# Minibinder mutations against the ribonuclease P protein

The target is the ribonuclease P protein component from Actinomycetes.

Target sequence: MLPRAHKLASSADFRTVMRKGGRAGTRTVVVHYYTRTDPVITGGPRFGLVVSKQVGNAVTRHSVSRRLRHVLAGFISELPREVDIVVRALPPAAEATSKQLLDDVSSALPRAHKKSKRGRLT

Starting binder sequence: DLMEREGRLLKRLLDEYFERKGMIVLVEVYEMRDEEEPPFYIVYMDALRKSGEIELLMLEVAFKEFANPKVDKDAFVKDLGEWVEN

Folding the sequences together gives this model.
């Protein structure tokens, strides 16, 4: 669902977002927000998705992943190109509607962004 | 420490699982330790699909869930591997 230019492509990129980004949680997801500092930026904004094993079986994990990818695609035009986002789906995401997932991601993004600025000071 | 040892075990069991299935999957297991959350692993699985595409799948696994002495680790790993298969 997400175009390749908007996918995090490597474990190294994911690890950077997870370690250095700002983090904000909701009932269904945790959002990590990281602004790339590379001198040259290609593609973006980029998204990565992590699913908790406790979300359910493989079928359920696939369903949650697909719904969240659709939600994230809606943010492509709203985020700066240099931003990398990781969304972690928590167990309640298994039973959340697409609207609930959208609301939670929308709520968490500005909070994670704010926390990413505080992390940079330390 | 125990979290490091269990994480290496998790990687080894996944590597063995995918080898038995004849699948090409690069597995990395990283520890996440943070005062705000109970500790967990991030499991990165880069799967080479029959189409030739590489699909990255990432799973969060609670440390206490995998390290639980009552858990059947082979069944645990099978459940994780089935997500990559489907």
């Amino acid at each position: 669902m997400l175009p390749r230019a908007h996918k995090l492509a490597s474990s190294a990129d994911f690890r950077t977002v997870m370690r250095k980004g700002g983090r904000a949680g909701t009932r269904t997801v945790v959002v990590h927000y990281y602004t790339r500092t590379d001198p040259v930026i290609t593609g973006g904004p980029r998204f990565g998705l992590v699913v908790s094993k406790q979300v359910g079986n493989a079928v359920t994990r696939h369903s949650v992943s697909r719904r969240l990818r659709h939600v994230l695609a809606g943010f492509i035009s709203e985020l700066p190109r240099e931003v990398d986002i990781v969304v972690r789906a928590l167990p309640p995401a298994a039973e959340a509607t697409s609207k609930q997932l959208l609301d939670d991601v929308s709520s968490a993004l500005p909070r994670a962004h704010k926390k990413s600025k505080r992390g940079r000071l330390t | 420490d125990l979290m490091e040892r269990e994480g290496r075990l998790l990687k080894r069991l996944l590597d063995e699982y995918f080898e038995r299935k004849g699948m090409i999957v690069l597995v990395e297991v990283y520890e996440m330790r943070d005062e705000e959350e109970p500790p967990f692993y991030i499991v990165y699985m880069d799967a080479l699909r029959k189409s030739g595409e590489i699909e990255l799948l990432m799973l969060e696994v609670a440390f206490k869930e995998f390290a639980n002495p009552k858990v059947d680790k082979d069944a645990f790993v099978k459940d994780l591997g089935e997500w990559v298969e489907n």

All structures and effects on binding are computed predictions, presumably reasonable but not measured.

## Trial 1: L59R

Applied to the starting design, L59R is predicted to disfavor binding strongly. Leu59, on the binder's third strand, rests against target Lys53, whereas the arginine variant has no reliable placement. Lysine's hydrocarbon stem suits a nonpolar neighbor, and a second positive charge probably repels its tip. The starting design remains the template, the best design so far, on which each mutation is made.

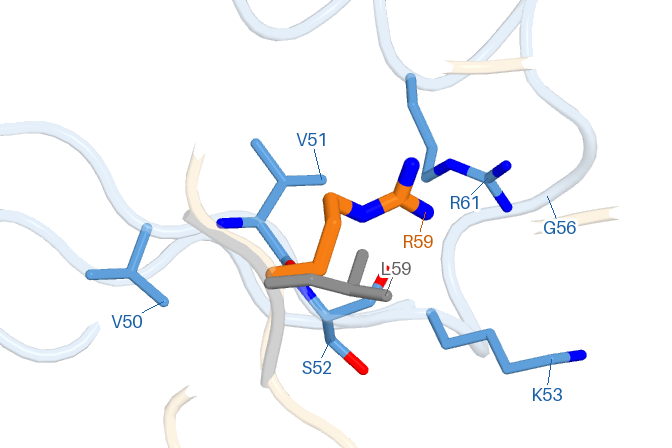
L59R overlaid on the earlier pose near target Lys53 and Arg61, with the old side chain gray, the new one orange and target residues blue. Only one of the repeated predictions is pictured each time, with dashes for its possible hydrogen bonds; the description keeps to bonds found in a majority of the models.

## Trial 2: D34L

The D34L variant's predicted affinity sinks far below the template's. Asp34, in a binder loop, forms a salt bridge with target Arg23. Leucine cannot pair with that charge, which may explain why no dependable complex emerges. Asp34 stays.

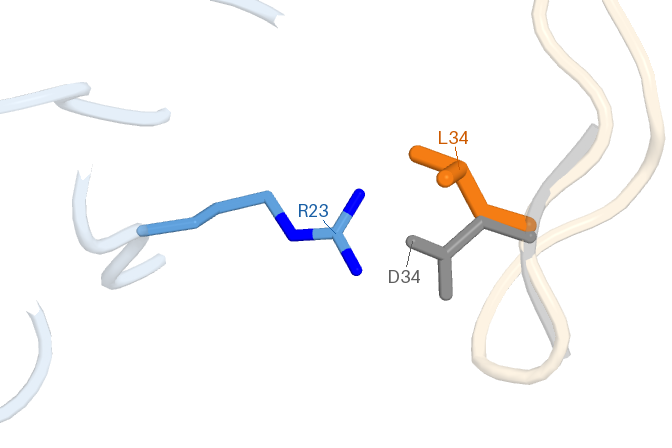
D34L overlaid on the earlier pose beside target Arg23.

## Trial 3: E65Y

Benchmarked against the template, E65Y ranks far lower for computed binding. Glu65, on the binder's second helix, makes a salt bridge to target Lys53 and a hydrogen bond to target Gln54. The bulky, neutral tyrosine seems a poor substitute, leaving the binder's position uncertain, and is discarded.

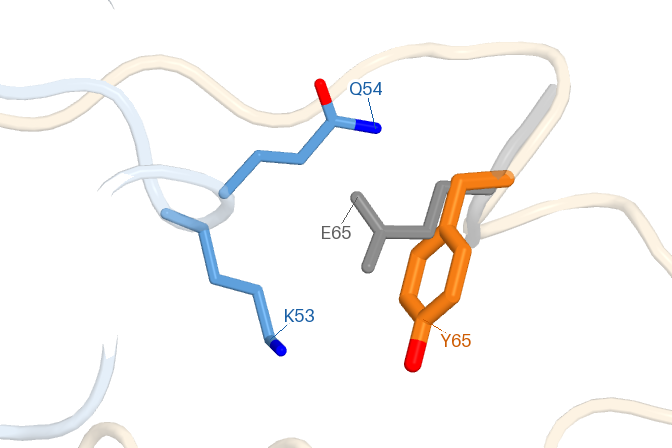
E65Y overlaid on the earlier pose near target Lys53 and Gln54.

## Trial 4: E65R

With E65R, the binder is expected to rank far below the template. Arginine reverses the charge facing target Lys53, plausibly turning attraction into repulsion, and no convincing binding geometry appears. The template is unchanged.

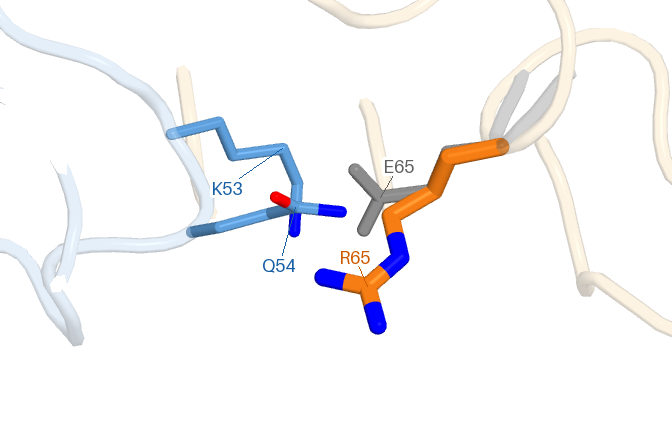
E65R superimposed on the earlier pose, with target Lys53 and Gln54.

## Trial 5: E65N

E65N is modelled as a severe impairment. Asparagine can hydrogen bond, but it is neutral and shorter than glutamate, and this variant also lacks a trustworthy placement. Together, the substitutions suggest that this template depends on glutamate's charge and reach near target Lys53 and Gln54. Binder Glu65 is retained.

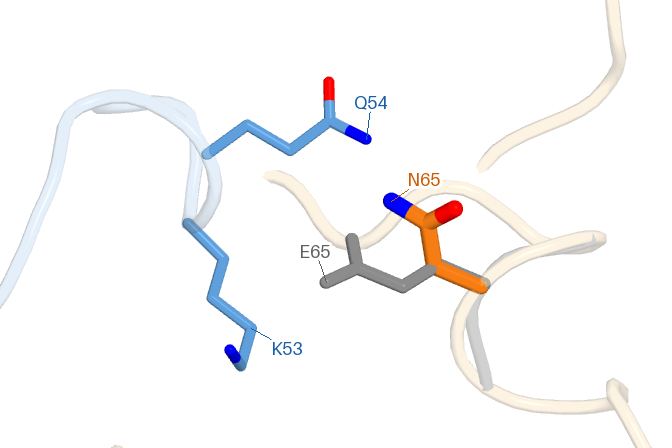
E65N on the earlier pose, next to target Lys53 and Gln54.

## Trial 6: L80D

The predicted outcome of L80D is a large loss of binding. Leu80, on the binder's third helix, lies against target Lys53. Although aspartate could in principle pair with lysine, the variant cannot be placed with confidence. Nonpolar packing probably matters more here, and aspartate may also weaken the helix. The mutation is dropped.

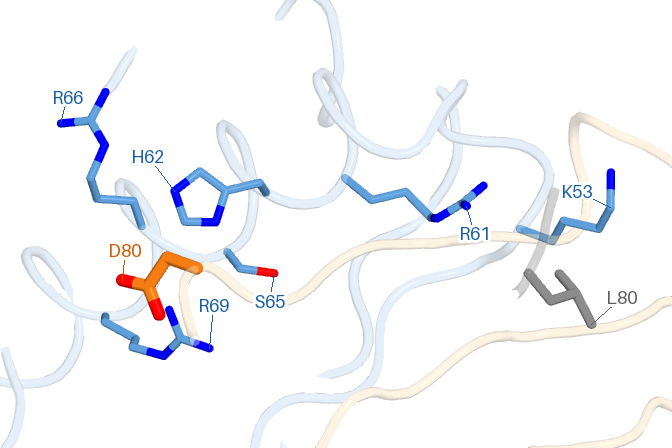
L80D overlaid on the earlier pose near target Lys53, Arg61, His62 and Ser65.

## Trial 7: E60F

Applied to the template, E60F disfavors modelled binding. Glu60, on the binder's third strand, makes backbone hydrogen bonds with target Val51 and Lys53, touches Ser52 and forms a salt bridge with Arg88. The variant sits differently, its phenylalanine against target Phe14, Arg15, Met18 and Arg19. These contacts apparently do not make up for the strand pairing and salt bridge lost at this position, so Glu60 stays.

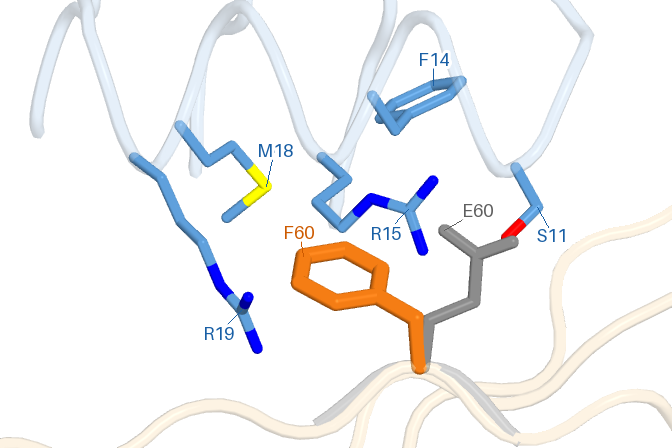
E60F with the old binder laid onto the new pose, near target Phe14, Arg15, Met18 and Arg19.

## Trial 8: I42L

The I42L variant's predicted affinity rises far above the template's. On the binder's second strand, Ile42 touches target Met18, while Leu42 reaches both Met18 and Val50. Moving the branch one carbon farther from the backbone seems to fit this hydrophobic patch better.

Elsewhere, binder Glu31 gains a backbone hydrogen bond to target Arg19, binder Met32 settles against the same arginine, and binder Phe40 meets target Met18. Binder Glu60 loses its contact with target Ser52. The benefit may therefore be spread across the sheet, and I42L enters the template.

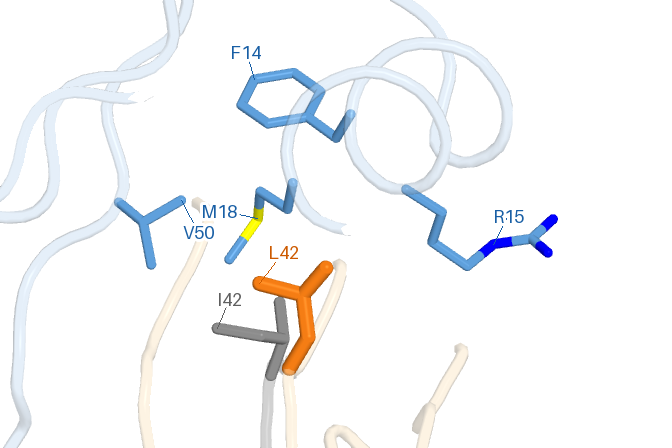
I42L among target Phe14, Arg15, Met18 and Val50.

## Trial 9: E28K

Compared with the template, E28K ranks higher for predicted binding. Glu28, on the binder's first strand, hydrogen bonds to target Ser11, which the lysine only grazes. The contacts do not explain the gain. E28K is carried forward alongside I42L.

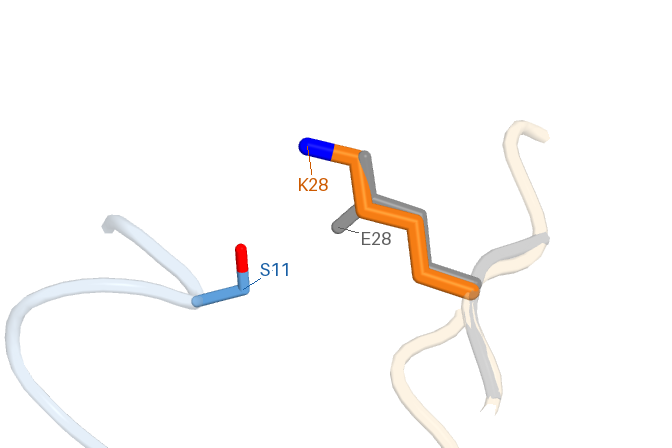
E28K beside target Ser11.

## Trial 10: Y30H

With Y30H, the binder is expected to rank alongside the template. Tyr30, on the binder's first strand, hydrogen bonds to target Ser11 and leans on both Ser11 and Arg15. Histidine keeps the hydrogen bond and the arginine contact, so a smaller polar ring appears sufficient. The template keeps tyrosine.

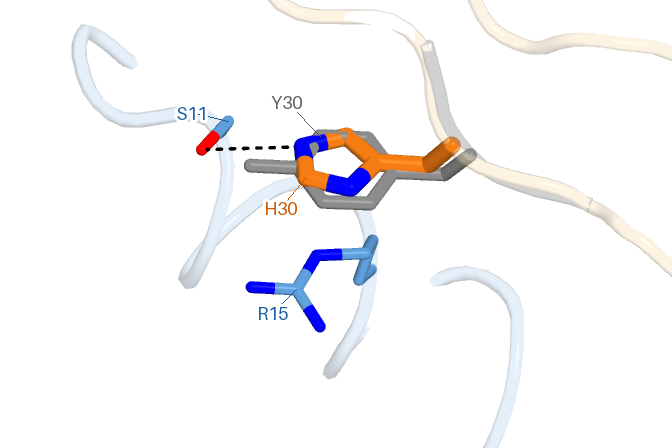
Y30H with target Ser11 and Arg15.

## Trial 11: Y44N

Y44N is computed to be a major impairment. Tyr44, on the binder's second strand, hydrogen bonds to the backbone of target Ala9 and covers Ser10 and Ser11. Asparagine probably lacks the length and flat surface to do both, and the variant has no well-defined position on the target. Tyr44 stays.

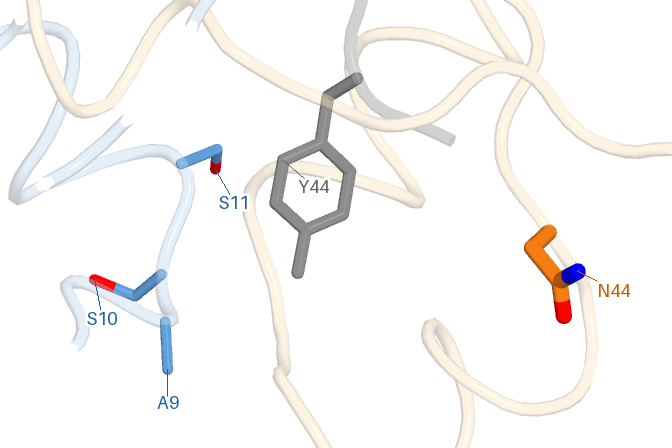
Y44N overlaid on the earlier pose near target Ala9, Ser10 and Ser11.

## Trial 12: M32R

The modelled outcome of M32R is a loss of binding. Met32, on the binder's first strand, rests on target Met18. Arginine preserves that contact and adds a hydrogen bond to the same residue's backbone, but brings positive charge close to target Arg23. Binder Tyr44 also loses its bond to target Ala9. These costs presumably outweigh the new bond, and Met32 is retained.

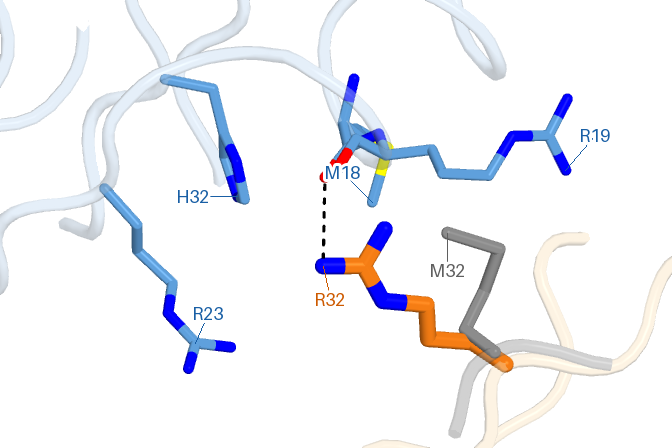
M32R near target Met18, Arg19 and Arg23.

## Trial 13: L59I

Applied to the template, L59I is predicted to be neutral for binding. Isoleucine keeps leucine's contact with target Lys53 and adds Ser52 and Arg61. Binder Lys28 gains a hydrogen bond to target Ser11, while binder Glu60 and Asp79 come to rest against target Ser52 and Lys53, respectively. Extra contacts thus need not improve a design. The contrast with L59R suggests that nonpolar character matters more here than branching. Leu59 stays.

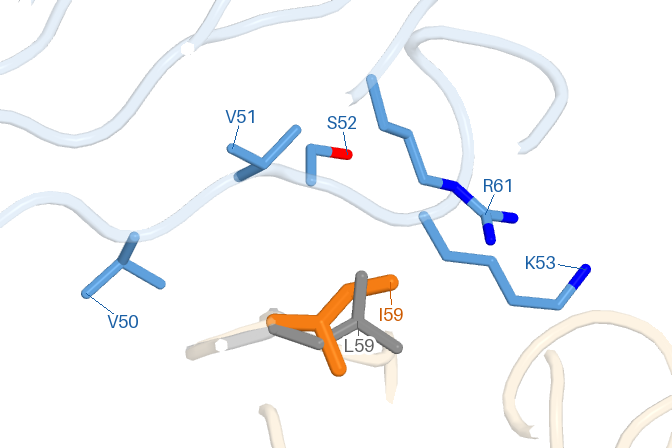
L59I beside target Ser52, Lys53 and Arg61.

## Trial 14: M58L

The M58L variant's computed affinity stays about level with the template's. On the binder's third strand, either residue fits against target Phe14 and Val50 and pairs through its backbone with Val51, so the two seem interchangeable. Binder Lys28 gains a hydrogen bond to target Ser11, and binder Glu65 loses its packing against target Gln54. Met58 is kept.

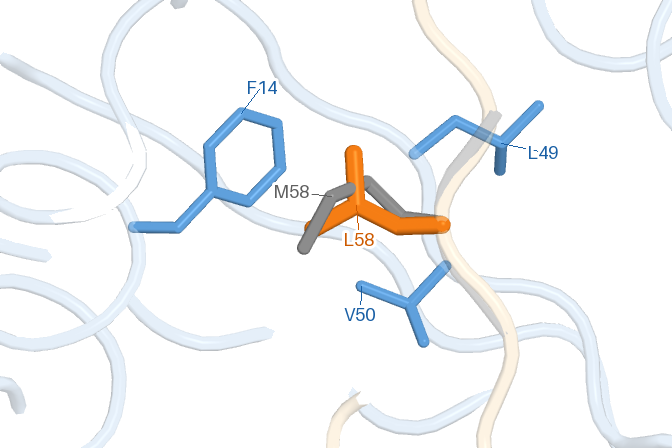
M58L with target Phe14, Leu49 and Val50.

## Trial 15: E36D

E36D is a probable wash for modelled binding. Glu36, in a binder loop, both lies against target Arg23 and forms a salt bridge with it. The shorter aspartate keeps only the salt bridge, suggesting that charge counts for more than length. The template retains Glu36.

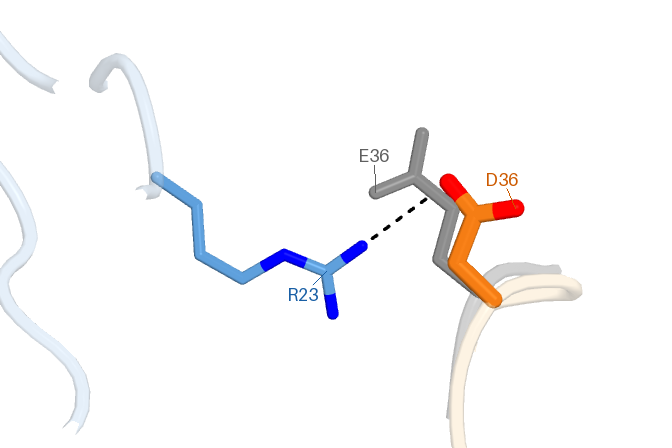
E36D beside target Arg23.

## Trial 16: L80I

The predicted outcome of L80I is a gain in binding. Like leucine, isoleucine on the binder's third helix contacts target Lys53. Binder Asp79 now also presses against that lysine, and binder Lys28 hydrogen bonds to target Ser11, while binder Glu65 loses its salt bridge, which appears dispensable in this setting.

Both new contacts also arise with L59I without benefit, so they do not by themselves explain the gain. A subtly better nonpolar fit is possible and would agree with the L80D result. L80I joins the template.

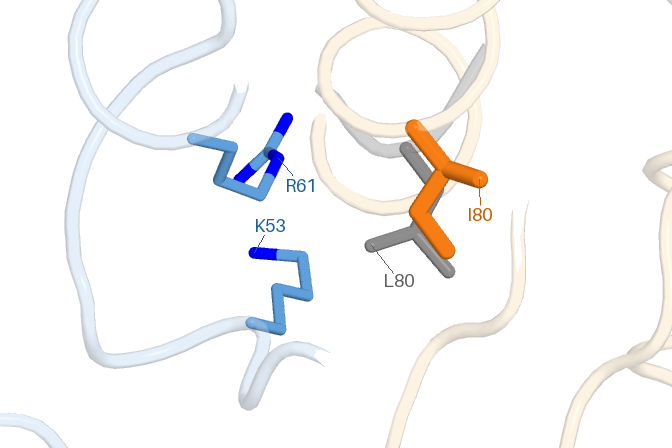
L80I near target Lys53 and Arg61.

## Trial 17: Y44N

Applied to the template that now carries Ile80, Y44N strongly disfavors predicted binding. Binder Tyr44 still bonds to the backbone of target Ala9 and lies over Ser10 and Ser11, and its replacement again leaves the complex uncertain. L80I apparently cannot compensate, and tyrosine stays.

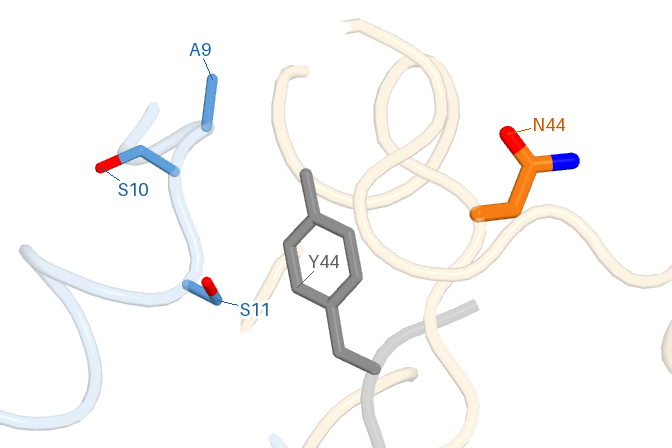
Y44N superimposed on the earlier pose, with target Ala9, Ser10 and Ser11.

## The design with E28K, I42L and L80I

The best design overall carries E28K, I42L and L80I. It ranks far above the start for predicted binding, and its interface is modelled with confidence.

Final binder sequence: DLMEREGRLLKRLLDEYFERKGMIVLVKVYEMRDEEEPPFYLVYMDALRKSGEIELLMLEVAFKEFANPKVDKDAFVKDIGEWVEN

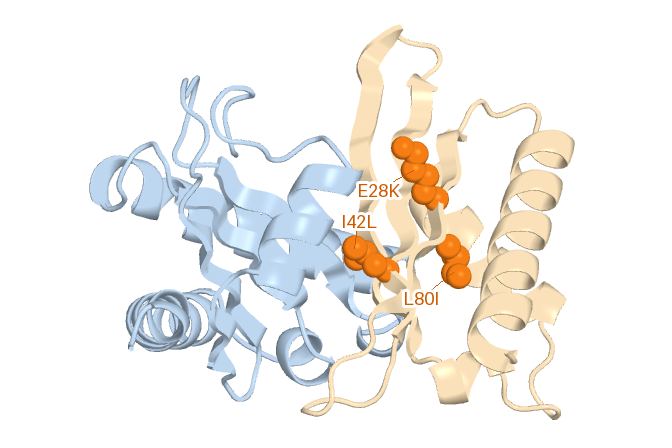
The final complex, with the target pale blue, the binder pale orange and the side chains changed by E28K, I42L and L80I as orange spheres.

## What this target wants from a binder

The predictions favor a nonpolar center, with binder Met32, Phe40, Leu42, Leu56 and Met58 covering target Phe14, Met18 and Val50. Leucine is strongly preferred to isoleucine at binder position 42, whereas 58 accepts methionine or leucine. Alongside, binder residues 58 and 60 pair with the target backbone at Val51 and Lys53. Near target Ser11, the binder does best with tyrosine at 44, tyrosine or histidine at 30 and, for unclear reasons, lysine at 28.

The target's basic residues favor two kinds of partner. Acidic binder residues 34, 36, 37, 60 and 79 meet the charges of target Arg23, Arg88, Lys53 and Arg61, and glutamate is preferred at binder position 65, beside target Gln54. Nonpolar groups supply the packing: binder Leu59 or Ile59, Phe76 and Ile80 surround target Lys53, and binder Trp83 lies against target Val51, Ala58, Arg61 and His62.

The predictions argue against arginine at binder positions 32, 59 and 65, aspartate at 80, neutral replacements for the acids at 34, 60 and 65, and a short amide in place of Tyr44.